The site on this target, a bacterial protein containing a pyrroline-5-carboxylate reductase catalytic N-terminal domain, poses a mixed chemical problem. One part is rich in arginine and lysine, while another combines glutamates, a tyrosine and a glycine-rich loop with few side chains to grip. Our 67-residue minibinder meets both with two helices and a connecting loop. All structures and outcomes here are computed, by comparing predicted interfaces, rather than measured.

Target sequence: MRIGILGSGLMGGRLGKIYAQAGHEVVFSYARTQAKLDELAREAGNGARAGNPEEAVRDADVVLLAVHWTRVDDVLAQAGDLSGKVVLTCSLAMSADDSHLVIGHTSSGPEALTEKLPGAKVVAAYNTVPGEILFPVFERRSSDWQRPDLIYAGDDAQAKVTAAGLIRDSGFNPVDLGDLRTARYMEPFGLAVSVLAYGGKGGPELGYRFMRMHERA

Starting binder: SNLTPNEKILVAIDKASAAVLKQYRATKKEAQADDDDTEAEKMLEVLAKELRELWEAYLAVEAAMRQ

Modelled complex:
Amino acid sequence: MRIGILGSGLMGGRLGKIYAQAGHEVVFSYARTQAKLDELAREAGNGARAGNPEEAVRDADVVLLAVHWTRVDDVLAQAGDLSGKVVLTCSLAMSADDSHLVIGHTSSGPEALTEKLPGAKVVAAYNTVPGEILFPVFERRSSDWQRPDLIYAGDDAQAKVTAAGLIRDSGFNPVDLGDLRTARYMEPFGLAVSVLAYGGKGGPELGYRFMRMHERA
Amino acid sequence: SNLTPNEKILVAIDKASAAVLKQYRATKKEAQADDDDTEAEKMLEVLAKELRELWEAYLAVEAAMRQ
């Protein structure tokens, strides 16, 4: 698939490289300098390109939104119309200093994006794992290890099938959390994971797995 | 001290890990402030590798202690 990346930071850079190495056509966009985007494309290989946000979304099958919450309005203004597009968001609705969620309990960042992006098919994913796990998990995708889980949520069934495919390509086991409304539970869960990742023994390469007890005795 | 040699090694690994994690958090704040700070991003890769190696060493000592 063709994937447009909106955001050249740690998440967008990592996921863009991963998707390119998984065989997708990736366009990096949205950086202060062209040099950053050119370096990301070069490092990703496999035909990855640099462009502006409008170029990244123009023929994209999926648009990844990977900017800090305070930059979302700016990057969306540059991207243009996203009607009918699958928009995969990993942007937590965080305050500028990352001290708290600015949307919560009765809404979430992904839900607020549906109002900003009429006609877009928003899927929330990757906002519950530290970015530091992304490469280690991807590198083990062909091994027989038990893959970490990654929850995702959205309202469009086909967009969710597409997102699950990308999650699986990145080496995770996709876990369907249901409608986009459940993103209000995903964001605080992602923060709980961050508390463990950045304050716990073993460092920030932390993921999760849900376990169901077997019914058979 | 009343710690075994392996317990002393675990304490030393924990102390080193805490120091590297502190530097990691400071460096991550720099990288998040400027998406174009490729030197901070490279340093994060180095520090993450150090944290992983310390964790692997910790697990190896724990495994030896179960013997």

We begin with aspartate in place of Arg25, which hydrogen-bonds from the binder's first helix to the backbone of target Tyr198. The variant is predicted to bind as well as the starting design, which stays as the working design. Asp25 makes no lasting contact, so that hydrogen bond seems dispensable.

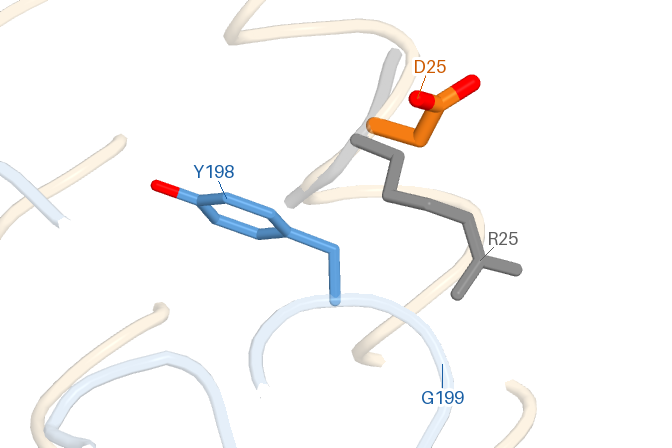
Aspartate in place of Arg25 near target Tyr198 and Gly199, with the old side chain gray, the new one orange and target residues blue. In every panel, a dashed line is a polar contact in that particular model; some don't hold up in repeat predictions, and the text doesn't count them.

Next comes glutamate in place of Asp34, a binder loop residue salt-bridged to target Arg32. This appears detrimental to predicted binding and is dropped. Glu34 only grazes Arg32, and the binder's Asp35 and Asp36 lose hydrogen bonds, although Asp36 gains other contacts. The charge is unchanged, so the extra length probably upsets the loop's fit.

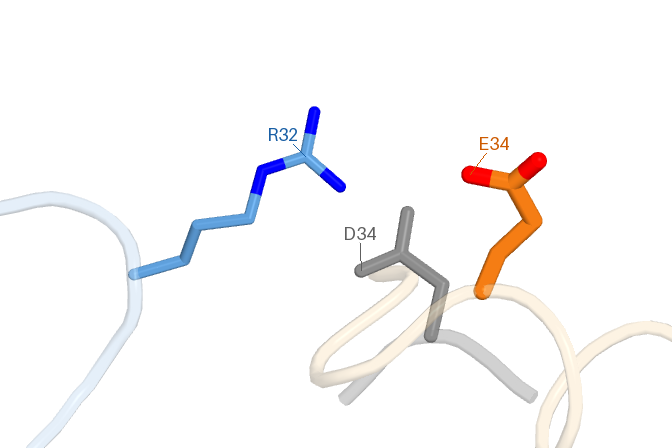
Glutamate in place of Asp34 beside target Arg32, with the old binder laid onto the new pose.

The next step pairs alanine in place of Asp14, the first helix's salt-bridge partner for target Lys201, with methionine in place of Arg25. Modelled in complex, the variant seems no different as a binder, and neither mutation is kept. Ala14 loses the bridge while Met25 rests against target Tyr198. Either both changes matter little or they cancel.

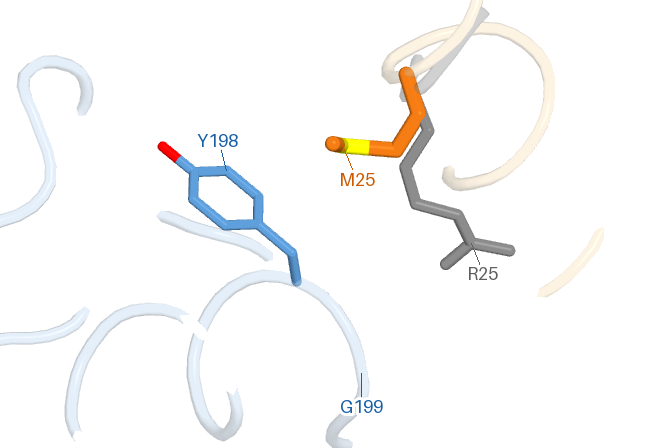
Methionine in place of Arg25, with target Tyr198 and Gly199.

Now we put methionine in place of Leu21, which lies on the first helix against target Tyr198 and Gly199. The variant outperforms the working design in the prediction and replaces it. Met21 keeps Tyr198 and trades Gly199 for target Gly203. A longer, flexible side chain presumably follows this loop better than branched leucine.

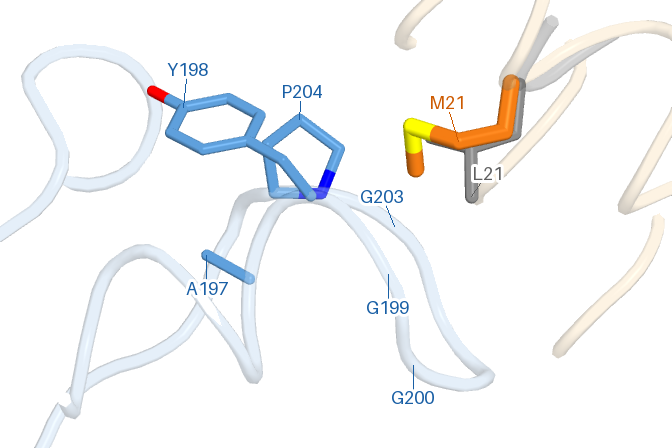
Methionine in place of Leu21, with target Ala197 to Gly200, Gly203 and Pro204.

Lysine in place of Ala60 changes a second-helix position with no regular target contact. The modelled interface binds no differently, and alanine stays. Lys60 finds no partner either, and the binder's Tyr24 slips off target Tyr198 at no apparent cost.

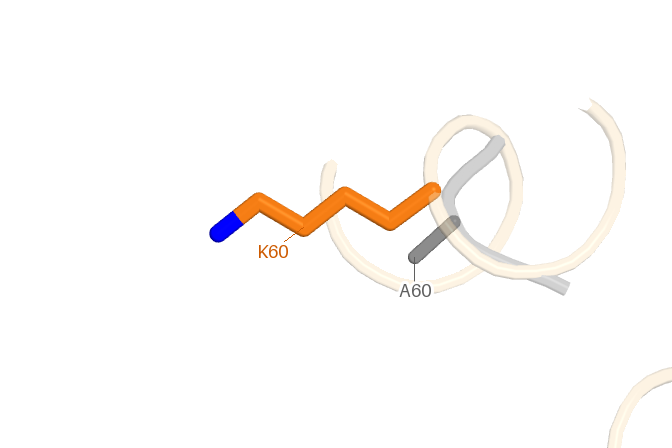
Lysine in place of Ala60, with no target residue close enough to draw.

Serine in place of Met21 alters the side chain lying against target Tyr198 and Gly203. The predicted verdict is unfavorable, so methionine remains. Ser21 holds neither contact, probably being too short and polar to cover this surface.

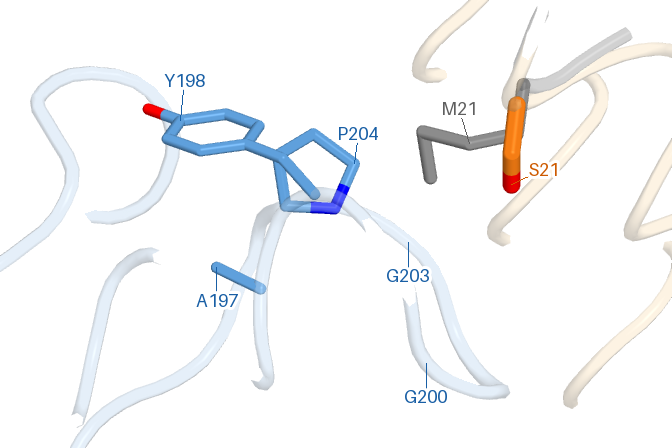
Serine in place of Met21, with target Ala197, Tyr198, Gly200, Gly203 and Pro204.

We then combine glutamate in place of Gln32 with asparagine in place of Asp36. Late in the first helix, Gln32 brushes target Arg71 and Asp98; in the loop, Asp36 hydrogen-bonds to target Arg32 and Thr33 and leans on target Lys36. The variant is predicted to be a far worse binder and is discarded. Glu32 brings negative charge close to Asp98, while Asn36 retains only Thr33. Repulsion and the loss of an acid among basic residues are both plausible causes, which this step cannot separate.

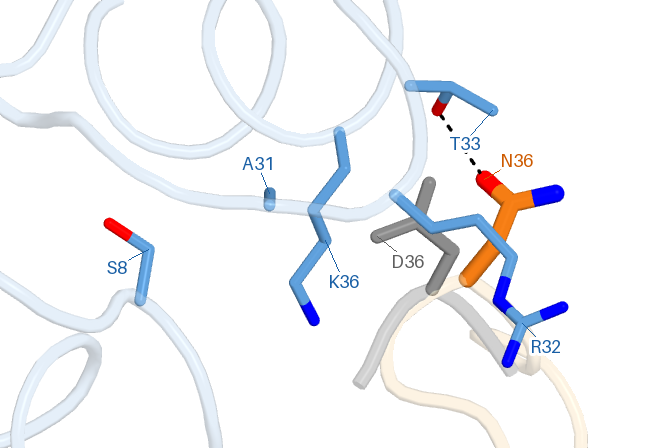
Asparagine in place of Asp36, with target Ser8, Ala31, Arg32, Thr33 and Lys36.

Leucine in place of Asp35 changes a binder loop residue that touches target Gly9, salt-bridges to target Arg71 and bonds through its backbone to target Lys36. It appears to harm computed binding and is not kept. Leu35 preserves the backbone bond but can only rest against Arg71, suggesting that the carboxylate matters.

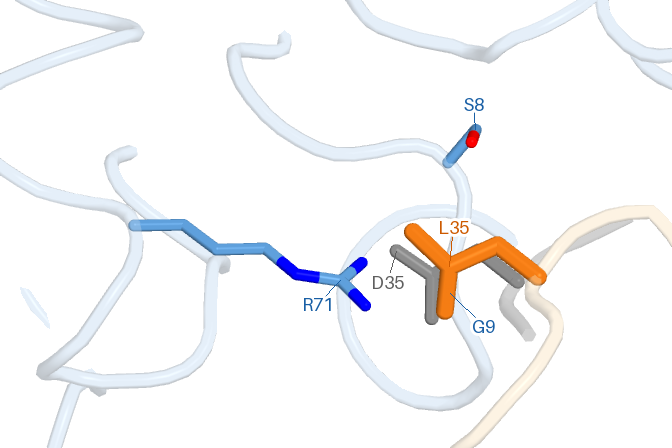
Leucine in place of Asp35, with target Ser8, Gly9 and Arg71.

On the second helix we try tyrosine in place of Arg52, which salt-bridges to target Glu205, and phenylalanine in place of Trp55, which covers target Lys201 and Gly202. The modelled variant seems a weaker binder, and both are dropped. Tyr52 merely skims Gly202, and the smaller Phe55 keeps Gly202 alone. Either the missing bridge or the reduced coverage could be responsible.

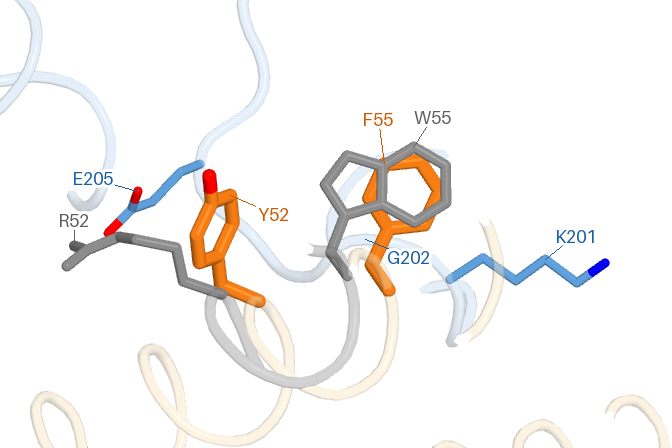
Tyrosine in place of Arg52 and phenylalanine in place of Trp55, with target Lys201, Gly202 and Glu205.

Another pairing puts leucine in place of Met21, the contact for target Tyr198 and Gly203, and aspartate in place of Ala33, which grazes target Arg71 from the first helix's end. The variant underperforms in the prediction, leaving the working design unchanged. Leu21 returns to Tyr198 and Gly199, and Asp33 forms no salt bridge with Arg71. The earlier comparison at position 21 makes leucine a likely contributor, while the effect of Asp33 is uncertain.

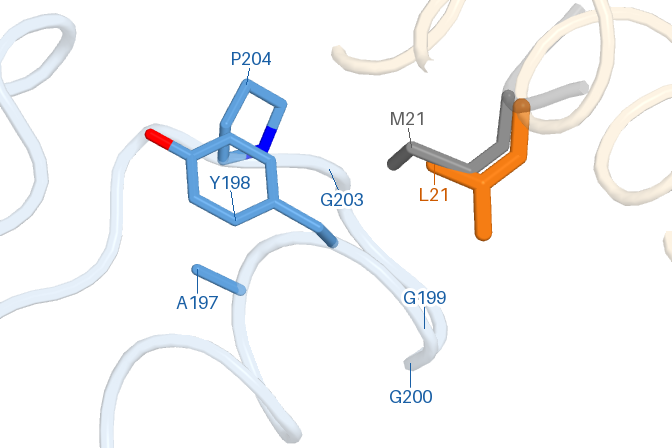
Leucine in place of Met21, with target Ala197 to Gly200, Gly203 and Pro204.

Glycine in place of Ala33 removes the methyl group near target Arg71. The interface is predicted to bind far worse, so alanine stays. Gly33 just reaches target Arg32, while the binder's Asp35, Asp36 and Thr38 lose contacts with target Gly9, Thr33 and Lys36, respectively. Glycine may loosen the helix end that positions the loop.

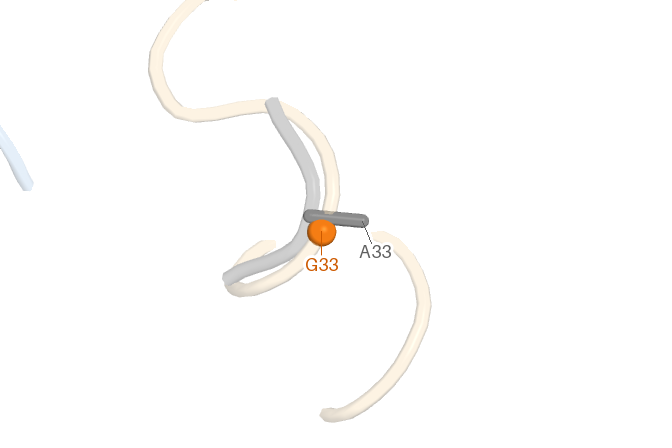
Glycine in place of Ala33, with no target residue near enough to show.

With glutamate in place of Arg25, we revisit the hydrogen bond to the backbone of target Tyr198. The computed verdict is neutral, and arginine is retained. Glu25 hardly meets Tyr198, and the binder's Met21 and Lys28 lose some packing, apparently without penalty.

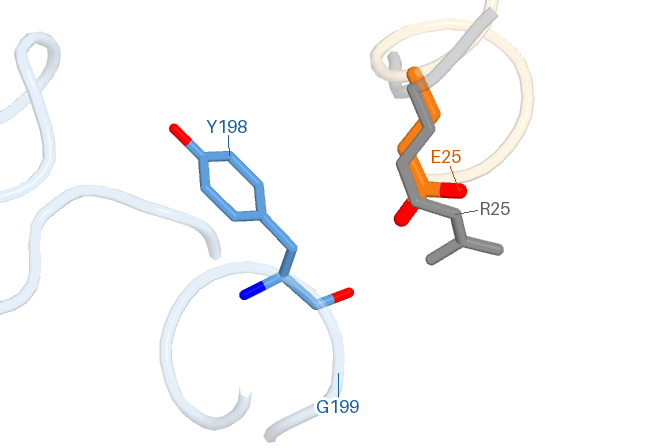
Glutamate in place of Arg25, with target Tyr198 and Gly199.

Histidine in place of Arg52 tests the salt bridge to target Glu205 alone. This variant is expected to be a worse binder and is set aside. His52 makes only glancing contact with Glu205, likely because it is shorter and mostly uncharged.

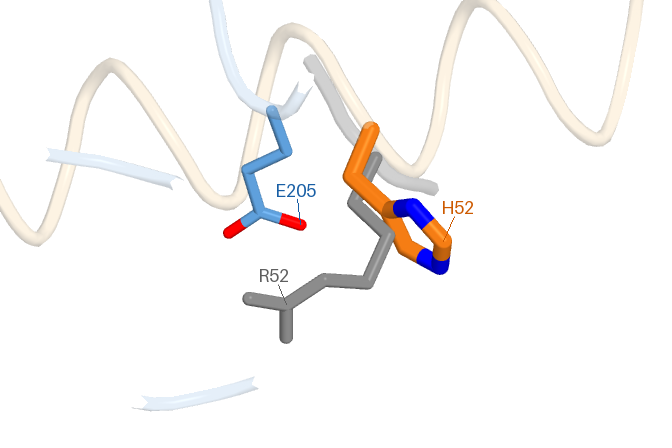
Histidine in place of Arg52, beside target Glu205.

Lysine in place of Arg25 offers the backbone of target Tyr198 a different donor. It appears inconsequential for predicted binding and is not adopted. Lys25 keeps the hydrogen bond and adds packing, yet fares like the acids did, suggesting a tolerant position.

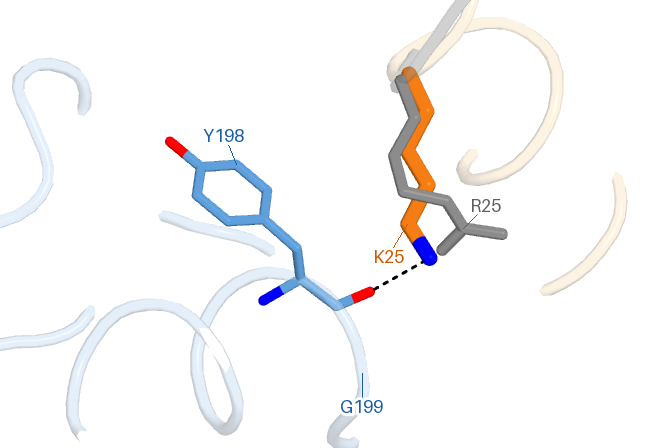
Lysine in place of Arg25, with target Tyr198 and Gly199.

Leucine in place of Arg52 sets a hydrophobic residue where the partner of target Glu205 was. In the model it seems a weaker binder, so arginine remains. Leu52 makes no sustained contact. Every replacement tried here loses the bridge, which points to a need for both reach and positive charge.

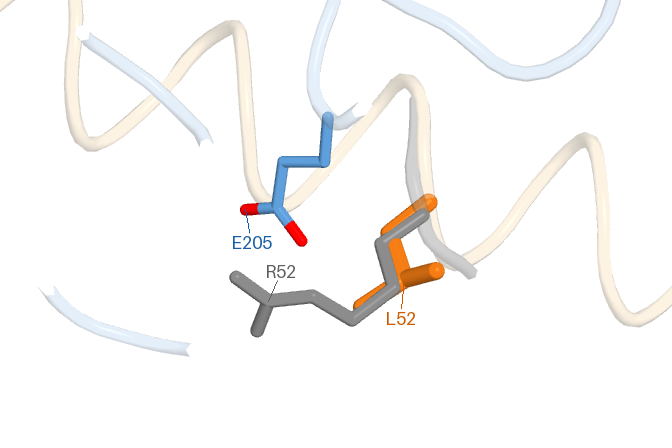
Leucine in place of Arg52, beside target Glu205.

Phenylalanine in place of Ser17 comes with valine in place of Thr27, at first-helix positions that have no stable hold on the target. The pair outperforms the working design in the prediction, and both are carried forward. Phe17 lies against target Gly202, Val27 stays clear of the target, and the binder's Met21 lets go of target Gly203. A flat ring suits exposed glycine backbone, but valine could also help by stabilizing the binder, so neither earns sole credit.

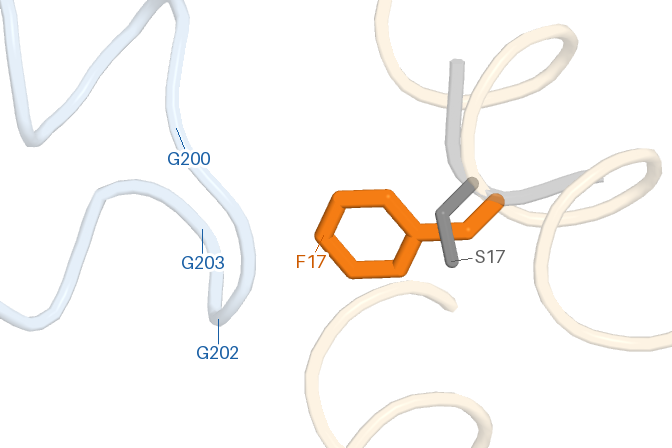
Phenylalanine in place of Ser17, with target Gly200, Gly202 and Gly203.

Leucine in place of Ala48 enlarges a second-helix residue that has no consistent target contact. The modelled interface binds better, and the mutation is kept. Leu48 nestles against target Glu132, Pro204 and Glu205, probably filling space that alanine left empty. In addition, the binder's Met21 reaches Pro204 and its Glu45 forms a salt bridge with target Arg14.

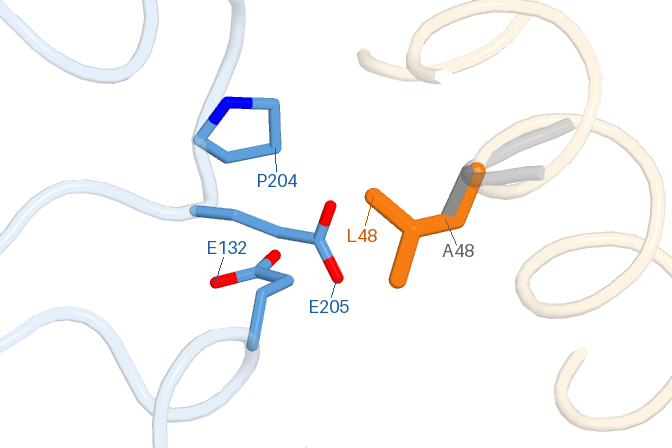
Leucine in place of Ala48, with target Glu132, Pro204 and Glu205.

The best design overall therefore carries Phe17, Met21, Val27 and Leu48. Its interface is confidently modelled, and it is predicted to bind far better than the starting design.

Final binder: SNLTPNEKILVAIDKAFAAVMKQYRAVKKEAQADDDDTEAEKMLEVLLKELRELWEAYLAVEAAMRQ

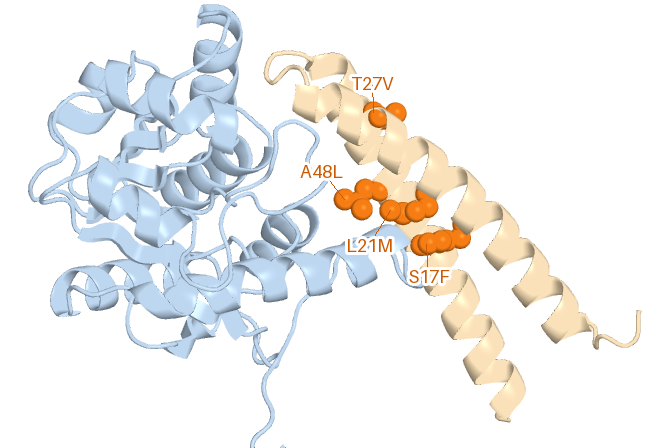
The final complex, with the target pale blue, the binder pale orange and side chains that differ from the start shown as orange spheres.

The predictions favor large nonpolar side chains along the target's stretch from Tyr198 to Glu205: methionine at binder position 21, leucine at 48 and, on less direct evidence, phenylalanine at 17 and tryptophan at 55. They also favor Arg52 opposite target Glu205, and aspartates at binder positions 34 and 35, probably 36 too, facing target Arg32, Lys36 and Arg71. The binder's Tyr24 and Lys28 engage target Glu132, and its Glu41 pairs with target Lys36, but these go untested. Binder positions 25 and 60, and perhaps 14, tolerate change. The models argue against glycine at binder position 33, a longer acid at 34, leucine at 35, serine at 21, an uncharged residue at 52 and, more tentatively, an acid close to target Asp98.